Mutating an antibody Fv against a DUF4926 protein

The target is a DUF4926 domain-containing protein from Nocardiaceae, possibly a single domain of it: MTVEDFGSRRTLSAEELLVVVGDYALVDQAGNQRGLIESVGQEGLSVVVTVAEDDGPVELSFAPDAQIVIEPYDGGKAPVVP

The starting Fv, with heavy (HC) and light (LC) chains each numbered sequentially, is: VH: EVQLQESGPSLVKPSQTLSLTCSVTGDSVTSRFWSWIRKFPGNKLEYMGYIDFDGDTFYHPSLKSRISITRDTSKNQHYLQLSSVTTEDTATYYCANLLLTYWGEGTLVTVSA VL: DIVLTQSPATLSVTPGDSVSLSCRASQSVSSNLHWYQQKSHESPRLLIKYASTLVSGIPSRFSGSGSGTDFTLSINSVETEDFGMYFCQQRTTRSFTFGGGTKLEIK

Here is the predicted structure of the unmutated complex.
Amino acid sequence: MTVEDFGSRRTLSAEELLVVVGDYALVDQAGNQRGLIESVGQEGLSVVVTVAEDDGPVELSFAPDAQIVIEPYDGGKAPVVP
Amino acid sequence: EVQLQESGPSLVKPSQTLSLTCSVTGDSVTSRFWSWIRKFPGNKLEYMGYIDFDGDTFYHPSLKSRISITRDTSKNQHYLQLSSVTTEDTATYYCANLLLTYWGEGTLVTVSA
Amino acid sequence: DIVLTQSPATLSVTPGDSVSLSCRASQSVSSNLHWYQQKSHESPRLLIKYASTLVSGIPSRFSGSGSGTDFTLSINSVETEDFGMYFCQQRTTRSFTFGGGTKLEIK
């Protein structure tokens, strides 16, 4: 993670997360990156988000209007210093 | 409150590039995803694409060879360009947010010789 | 692309009538189906989100139902301000699509 990546956190509603699949990671309420957003679907009125974690994919469920913190995904590798 | 206003020429000749501006007030152009939509004569709506937080884009596949969405953060504007237009591109063009809950007023563009 | 087919193309009614508008999807969209109204010389306005959730500020005479592929917008006791175009829309993929619209007009 480079220094310029710390300021890249954004907020979307859960229903907007479809557009960031494959590009952004979900950030939990403690401020820790959960993993790359791999898919977004819907079950009834809930938005179902699959994130890639070290132990495999994890499904998370949110209300559509839930505010979700995201950040650019860099593959979880150490930052490349130029 | 977010407000969106389209502007640009109302008449474009075939084979030219259609160029429209969306002026954003009440929010930063970099804080949301912004969409373009058009409505053809006969009331057909087409989602054209969006520009994201970082200036990267998604375009509907049917338009991908002719469409460009860009932005100017200092002017708080985003732009639509559609190249090689024909009379079939005559439509009312709207800018909107990603979820299409805020729409501009729309601007009619006629493509005619 | 997911094709949304709206029927009928035109409904001619008298104020006070109750009506139903249909939207059918070419594949399941679960409940990710939304309804817009567009009156003459206005921009589209969202009425119903997620098939059945009424948007704040929209009159309660509007309601929506359905899931999967078959959806209905109902207007109980049509009022004169309700005439115009109605579009369904899906957002299950980045290529959002709209139905062809139903025109609600005065008989």

Nothing here is measured; every structure and outcome is a computed prediction.

Step 1 introduces HC p.Phe33Arg/HC p.Phe53Asn/LC p.Asn32Gly, and this variant is predicted to bind far less strongly than the starting design. HC Phe33, in CDR-H1, lies against the target's helical Val19 and Val20, and HC Phe53, in CDR-H2, against its strand residues Arg10 and Leu12. LC Asn32 only grazes target Gln42. The variant has no reliable placement, plausibly because polar side chains replace rings that cover largely greasy surface.

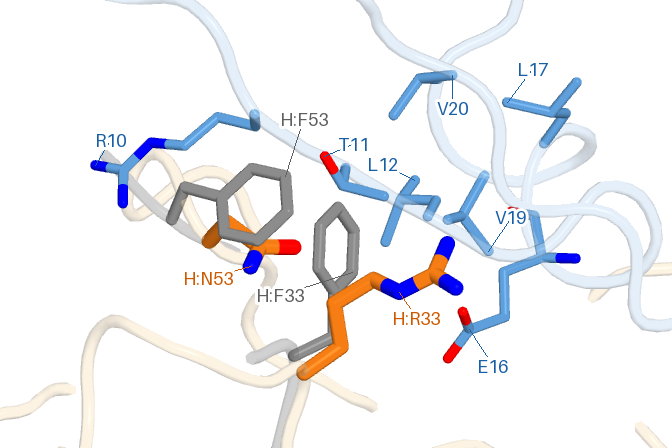
HC p.Phe33Arg/HC p.Phe53Asn laid onto the earlier pose near Arg10, Leu12, Val19 and Val20, with old side chains gray, new ones orange and target residues blue. Throughout, dashed lines are the polar contacts of just the one model drawn; the text counts only contacts that most of the models share.

Step 2 evaluates HC p.Leu98Phe/LC p.Tyr50Gln. Predicted binding is much weaker than for the running best, still the starting design. HC Leu98, in CDR-H3, sits against target Glu16 and Val19. LC Tyr50, in CDR-L2, hydrogen-bonds to target Glu15 and rests against Gln42 and Pro64. No dependable pose emerges, so crowding by phenylalanine and loss of the tyrosine ring both remain possible causes.

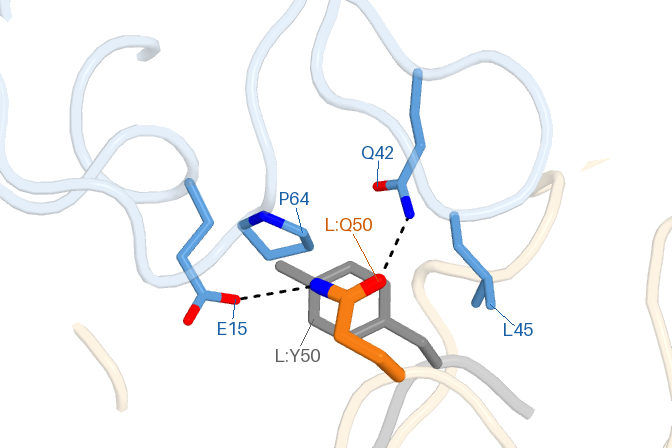
LC p.Tyr50Gln with target Glu15, Gln42, Leu45 and Pro64.

For step 3, our model suggests that HC p.Phe33Met/LC p.Ser95Leu enhances recognition of the target. HC Met33 gives up target Val20 but keeps Val19 and reaches Leu12 and Glu16, perhaps because a flexible, nonpolar chain follows this surface more easily than a ring. HC Phe53 gains target Tyr24, while HC Thr30 loses a backbone hydrogen bond with Arg10. LC position 95 makes no lasting contact either way, though an indirect contribution is possible. This pair forms the new running best.

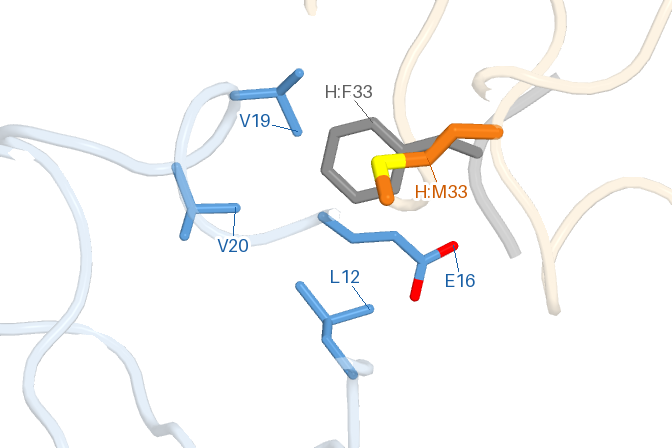
HC p.Phe33Met with target Leu12, Glu16, Val19 and Val20.

In step 4, HC p.Leu98Val/LC p.Thr93Arg/LC p.Arg94Gln seems, by prediction, to bind less strongly than the running best. The shorter HC Val98 retains target Val19 but not Glu16. LC Arg94, in CDR-L3, hydrogen-bonds to the target backbone at Val19 and Val21, whereas glutamine merely leans on Leu18, as LC position 93 faintly does throughout. Arginine's reach probably matters at the end of this helix, and a new bond from HC Tyr50 to the Val19 backbone does not rescue the variant.

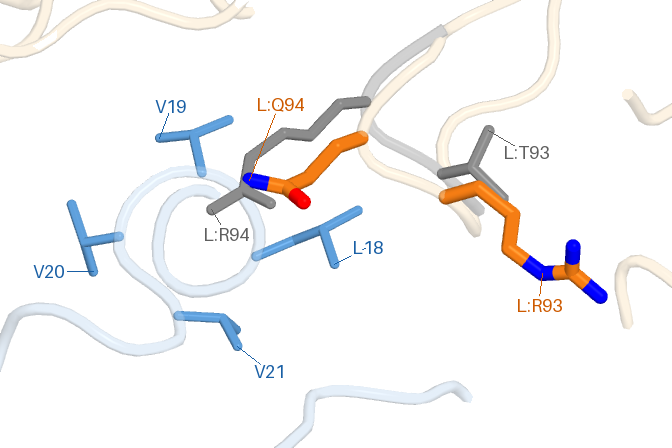
LC p.Thr93Arg/LC p.Arg94Gln with target Leu18, Val19, Val20 and Val21.

Step 5 evaluates HC p.Tyr50Trp/LC p.Ser30Tyr/LC p.Arg91Tyr, and computed binding falls far below the running best. HC Tyr50 normally contacts target Val19, LC Ser30 in CDR-L1 hydrogen-bonds to the Gln42 backbone, and LC Arg91 forms a salt bridge with Glu15. The variant cannot be placed with confidence; added bulk and the missing positive charge are both suspects.

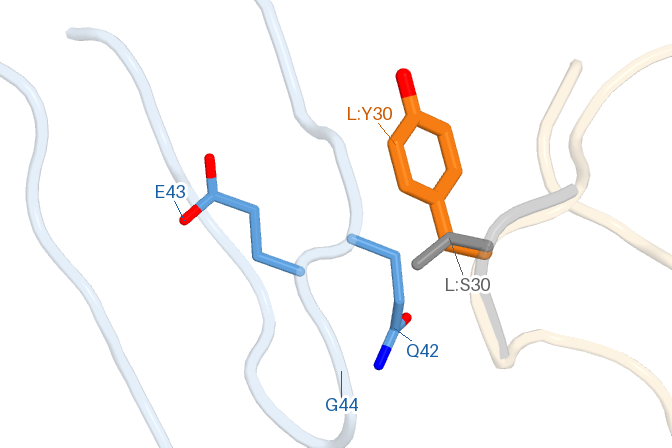
LC p.Ser30Tyr laid onto the earlier pose near target Gln42, Glu43 and Gly44.

At step 6, our model suggests that HC p.Thr30Ser/HC p.Leu99Ile improves recognition. HC Ser30 restores the backbone hydrogen bond with target Arg10, which threonine was only brushing. HC Ile99 keeps target Glu15 but releases Glu16, while HC Met33 loses Leu12 and HC Phe53 loses Tyr24. The recovered bond may outweigh the reduced packing, but neither mutation is tested alone. Both join the running best.

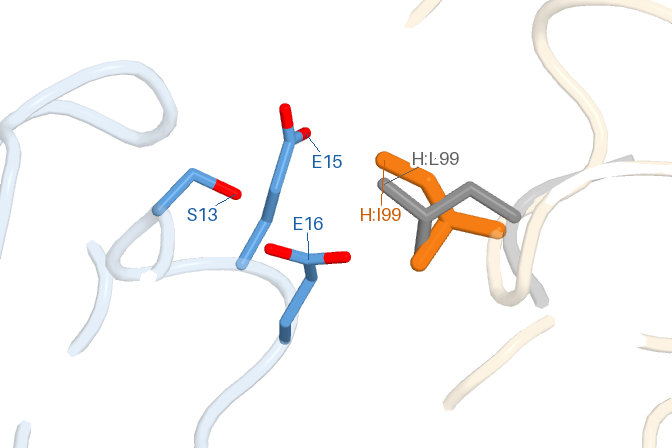
HC p.Leu99Ile with target Ser13, Glu15 and Glu16.

Step 7 brings HC p.Ser30Arg/HC p.Phe53His/LC p.Ser30Thr, which appears in the predictions to bind far less strongly than the running best. HC Arg30 puts positive charge beside target Arg10, and the salt bridge from HC Asp54 to Arg10 disappears, consistent with repulsion. HC His53 still covers target Arg10 and Leu12, but LC Thr30 loses serine's hydrogen bond and hardly reaches Gln42.

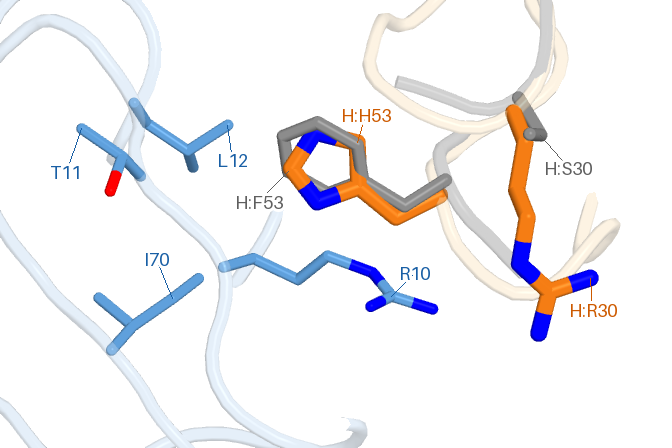
HC p.Ser30Arg/HC p.Phe53His with target Arg10, Thr11, Leu12 and Ile70.

Step 8 evaluates HC p.Tyr50Asn/LC p.Tyr50Phe. This binder is expected to bind much more weakly than the running best. The small HC Asn50 scarcely reaches target Val19. LC Phe50 preserves the packing against target Glu15, Gln42 and Pro64 but lacks the hydroxyl that bonds to Glu15. Either loss, or both, could account for the drop.

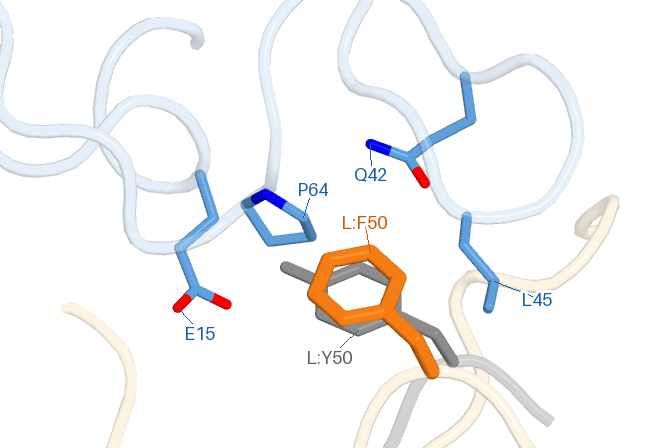
LC p.Tyr50Phe with target Glu15, Gln42, Leu45 and Pro64.

In step 9, our model suggests that HC p.Leu98Ile/LC p.Ser30Ile hinders recognition. HC Ile98 touches target Glu16 and Val19 just as leucine does. LC Ile30 stays against target Gln42 but has no hydroxyl for its backbone, and the neighboring LC Ser31 and LC Asn32 lose Gly44 and Gln42, respectively. A small serine may let this whole loop sit closer.

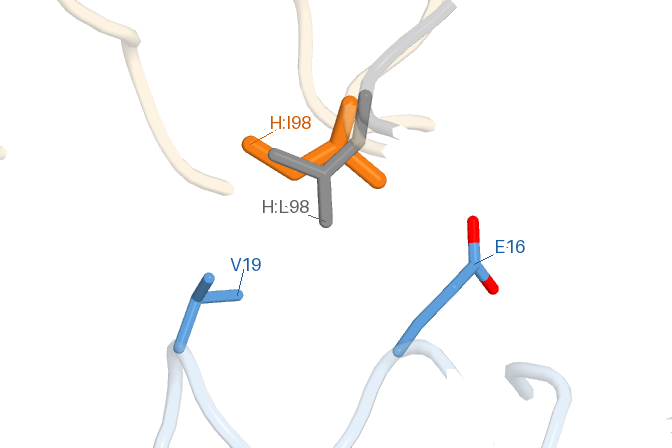
HC p.Leu98Ile with target Glu16 and Val19.

With HC p.Phe53Trp/LC p.Ser30Arg in step 10, modelled binding seems far weaker than for the running best. HC Trp53 extends beyond target Arg10 and Leu12 to Val20, Tyr24 and Ile70, and LC Arg30 trades its hydrogen bond to Gln42 for a salt bridge with Glu43. LC Arg94 loses its bond to the target Val21 backbone. These contacts do not readily explain so large a fall, a reminder that more contact need not mean a better fit.

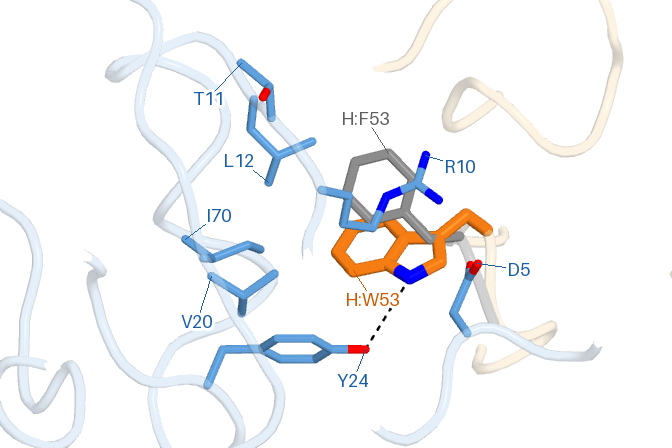
HC p.Phe53Trp with target Arg10, Leu12, Val20, Tyr24 and Ile70.

Step 11 evaluates HC p.Phe53Tyr/LC p.Tyr50Ser, and predicted binding is weaker than for the running best. HC Tyr53 holds target Arg10 but leaves Leu12. LC Ser50 loses target Glu15 and only skims Gln42, Leu45 and Pro64. Serine keeps a hydroxyl, but presumably needs the ring's length to deliver it.

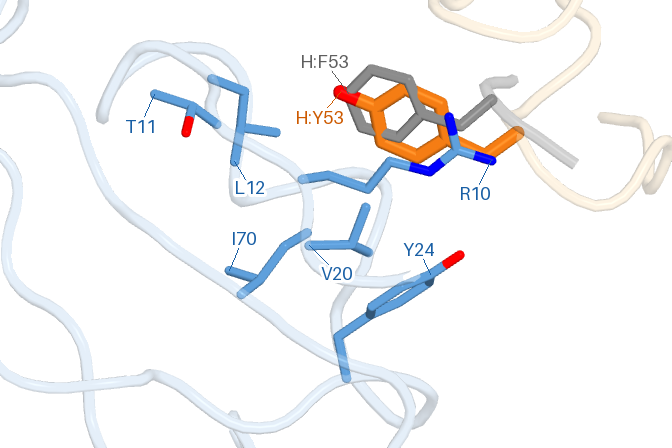
HC p.Phe53Tyr with target Arg10, Leu12, Val20, Tyr24 and Ile70.

For step 12, our model suggests that HC p.Leu98Asn/LC p.Asn32Thr/LC p.Tyr50Met greatly hinders recognition. No trustworthy pose is found. HC Asn98 would bring a polar amide to target Val19, LC Thr32 alters a contact with Gln42, and LC Met50 cannot reproduce tyrosine's bond to Glu15. Their separate costs are unknown.

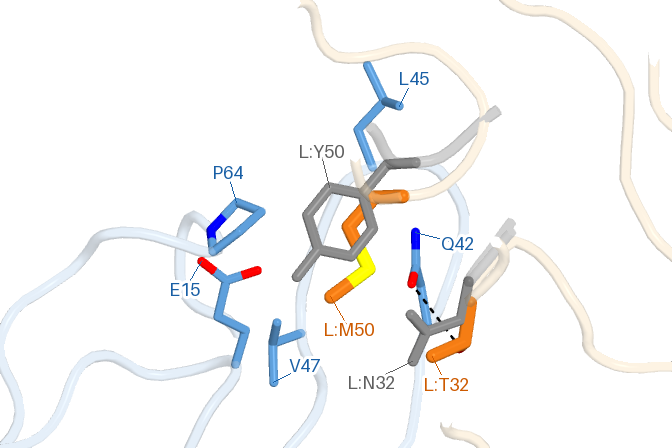
LC p.Asn32Thr/LC p.Tyr50Met with target Glu15, Gln42, Leu45 and Pro64.

In step 13, the HC p.Phe53Arg/LC p.Thr93Ile variant looks, in the model, to bind far less strongly than the running best. Its placement is uncertain. Since LC Thr93 only brushes target Leu18, the likelier cause is HC Arg53, which would set a positive charge against target Arg10 and the nonpolar Leu12.

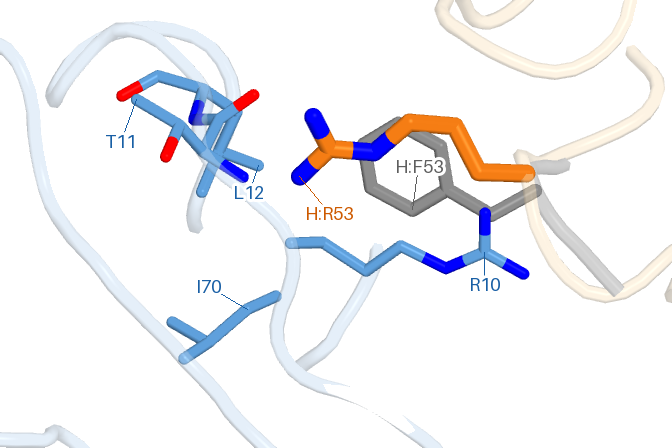
HC p.Phe53Arg laid onto the earlier pose near target Arg10, Leu12 and Ile70.

Step 14 evaluates LC p.Asn32Pro/LC p.Tyr50Arg/LC p.Arg94Ser. Computed binding is much weaker than for the running best, with no convincing pose. The replaced residues contact target Gln42, Glu15 and the Val19 and Val21 backbone, respectively. LC Arg50 could in principle pair with Glu15, but proline may distort CDR-L1, and LC Ser94 is probably too short to stand in for arginine.

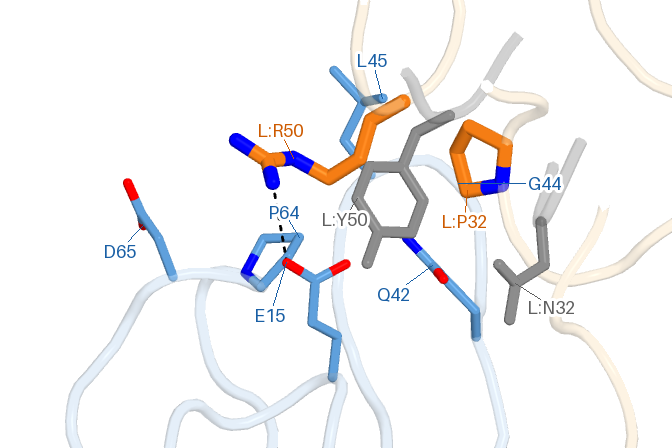
LC p.Asn32Pro/LC p.Tyr50Arg with target Glu15, Gln42, Leu45 and Pro64.

At step 15, our model suggests that HC p.Phe53Glu/LC p.Ser30Asn/LC p.Thr53Gln severely impairs recognition, and the binder finds no clear position. HC Glu53 complements target Arg10 in charge but offers Leu12 little nonpolar surface. LC Asn30 replaces the serine bonded to target Gln42, which may also matter, while LC Thr53 has only a glancing contact with Leu45 to lose.

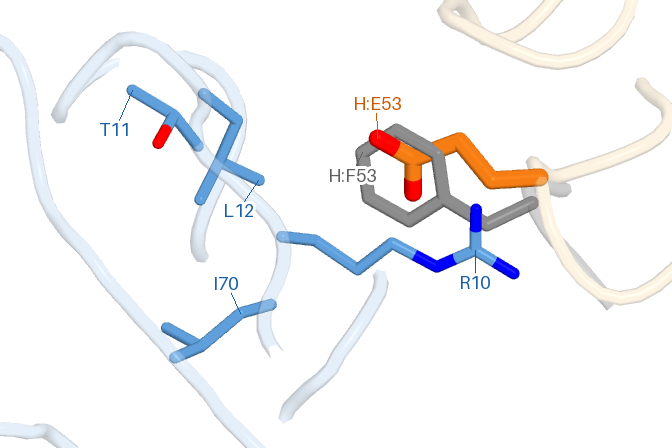
HC p.Phe53Glu laid onto the earlier pose near target Arg10, Leu12 and Ile70.

Step 16 introduces HC p.Ser31Asp/HC p.Met33Leu/LC p.Val55Glu, and this variant is predicted to bind more strongly than the running best. Where HC Met33 rests against target Glu16 and Val19, leucine only lightly touches Leu12 and Val19. HC position 31 and LC position 55 make no persistent contact before or after. The contacts do not explain the gain, and all these mutations carry forward together.

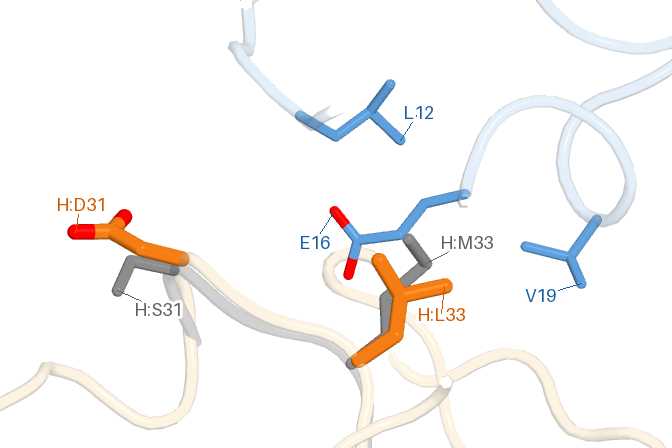
HC p.Ser31Asp/HC p.Met33Leu with target Leu12, Glu16 and Val19.

Step 17 evaluates HC p.Leu33Asn/HC p.Tyr50Leu. This binder is expected to bind more weakly than the running best. HC Asn33 grazes target Leu12, Glu16 and Val19, and HC Leu50 keeps Val19. However, HC Asp54 loses its salt bridge with target Arg10, LC Arg94 releases Val19, and HC Asp56 approaches the like-charged target Asp23. Small local changes may thus unsettle polar contacts elsewhere.

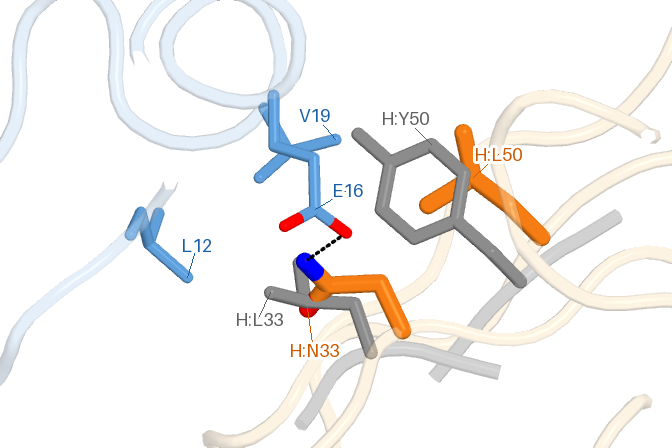
HC p.Leu33Asn/HC p.Tyr50Leu with target Leu12, Glu16 and Val19.

The overall best is the step 16 design, which differs from the start by HC p.Thr30Ser/HC p.Ser31Asp/HC p.Phe33Leu/HC p.Leu99Ile/LC p.Val55Glu/LC p.Ser95Leu. It is predicted to bind far more strongly than the start, with moderate confidence in its interface.

Its sequence is: VH: EVQLQESGPSLVKPSQTLSLTCSVTGDSVSDRLWSWIRKFPGNKLEYMGYIDFDGDTFYHPSLKSRISITRDTSKNQHYLQLSSVTTEDTATYYCANLILTYWGEGTLVTVSA VL: DIVLTQSPATLSVTPGDSVSLSCRASQSVSSNLHWYQQKSHESPRLLIKYASTLESGIPSRFSGSGSGTDFTLSINSVETEDFGMYFCQQRTTRLFTFGGGTKLEIK

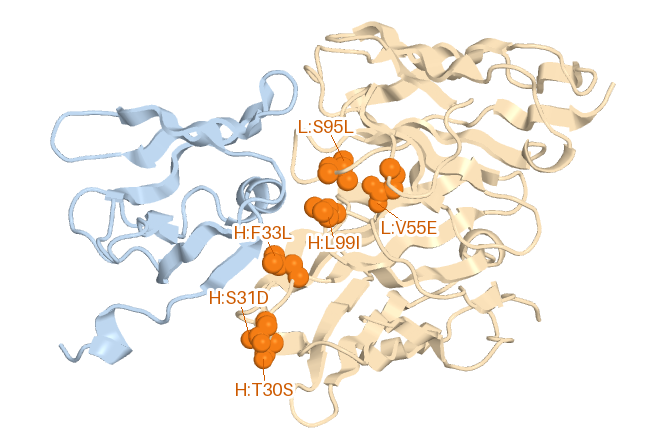
The final complex, with the target pale blue, the binder pale orange and side chains that differ from the start as orange spheres.

Because mutations always come in groups, each preference is an inference. On the target's helix, the predictions favor HC Tyr50 and HC Leu98 against Val19, LC Arg94 bonding to the Val19 and Val21 backbone, and Glu15 held by the hydroxyl of LC Tyr50, the charge of LC Arg91 and the nonpolar HC Ile99. On one flank they favor the plain ring of HC Phe53 over target Arg10, Leu12, Tyr24 and Ile70, with the acidic HC Asp54 engaging Arg10 and Tyr24. On the other they favor a small LC Ser30 bonded to the target Gln42 backbone, supported by LC Ser31 and LC Asn32.

The predictions disfavor positive charge near target Arg10, polar residues at HC positions 33 and 98, and larger residues at LC position 30, and no variant replacing HC Phe53 or either chain's Tyr50 improves. The gains come around this core, in designs with a nonpolar, non-aromatic residue at HC position 33 and changes at the edge of the interface or beyond it.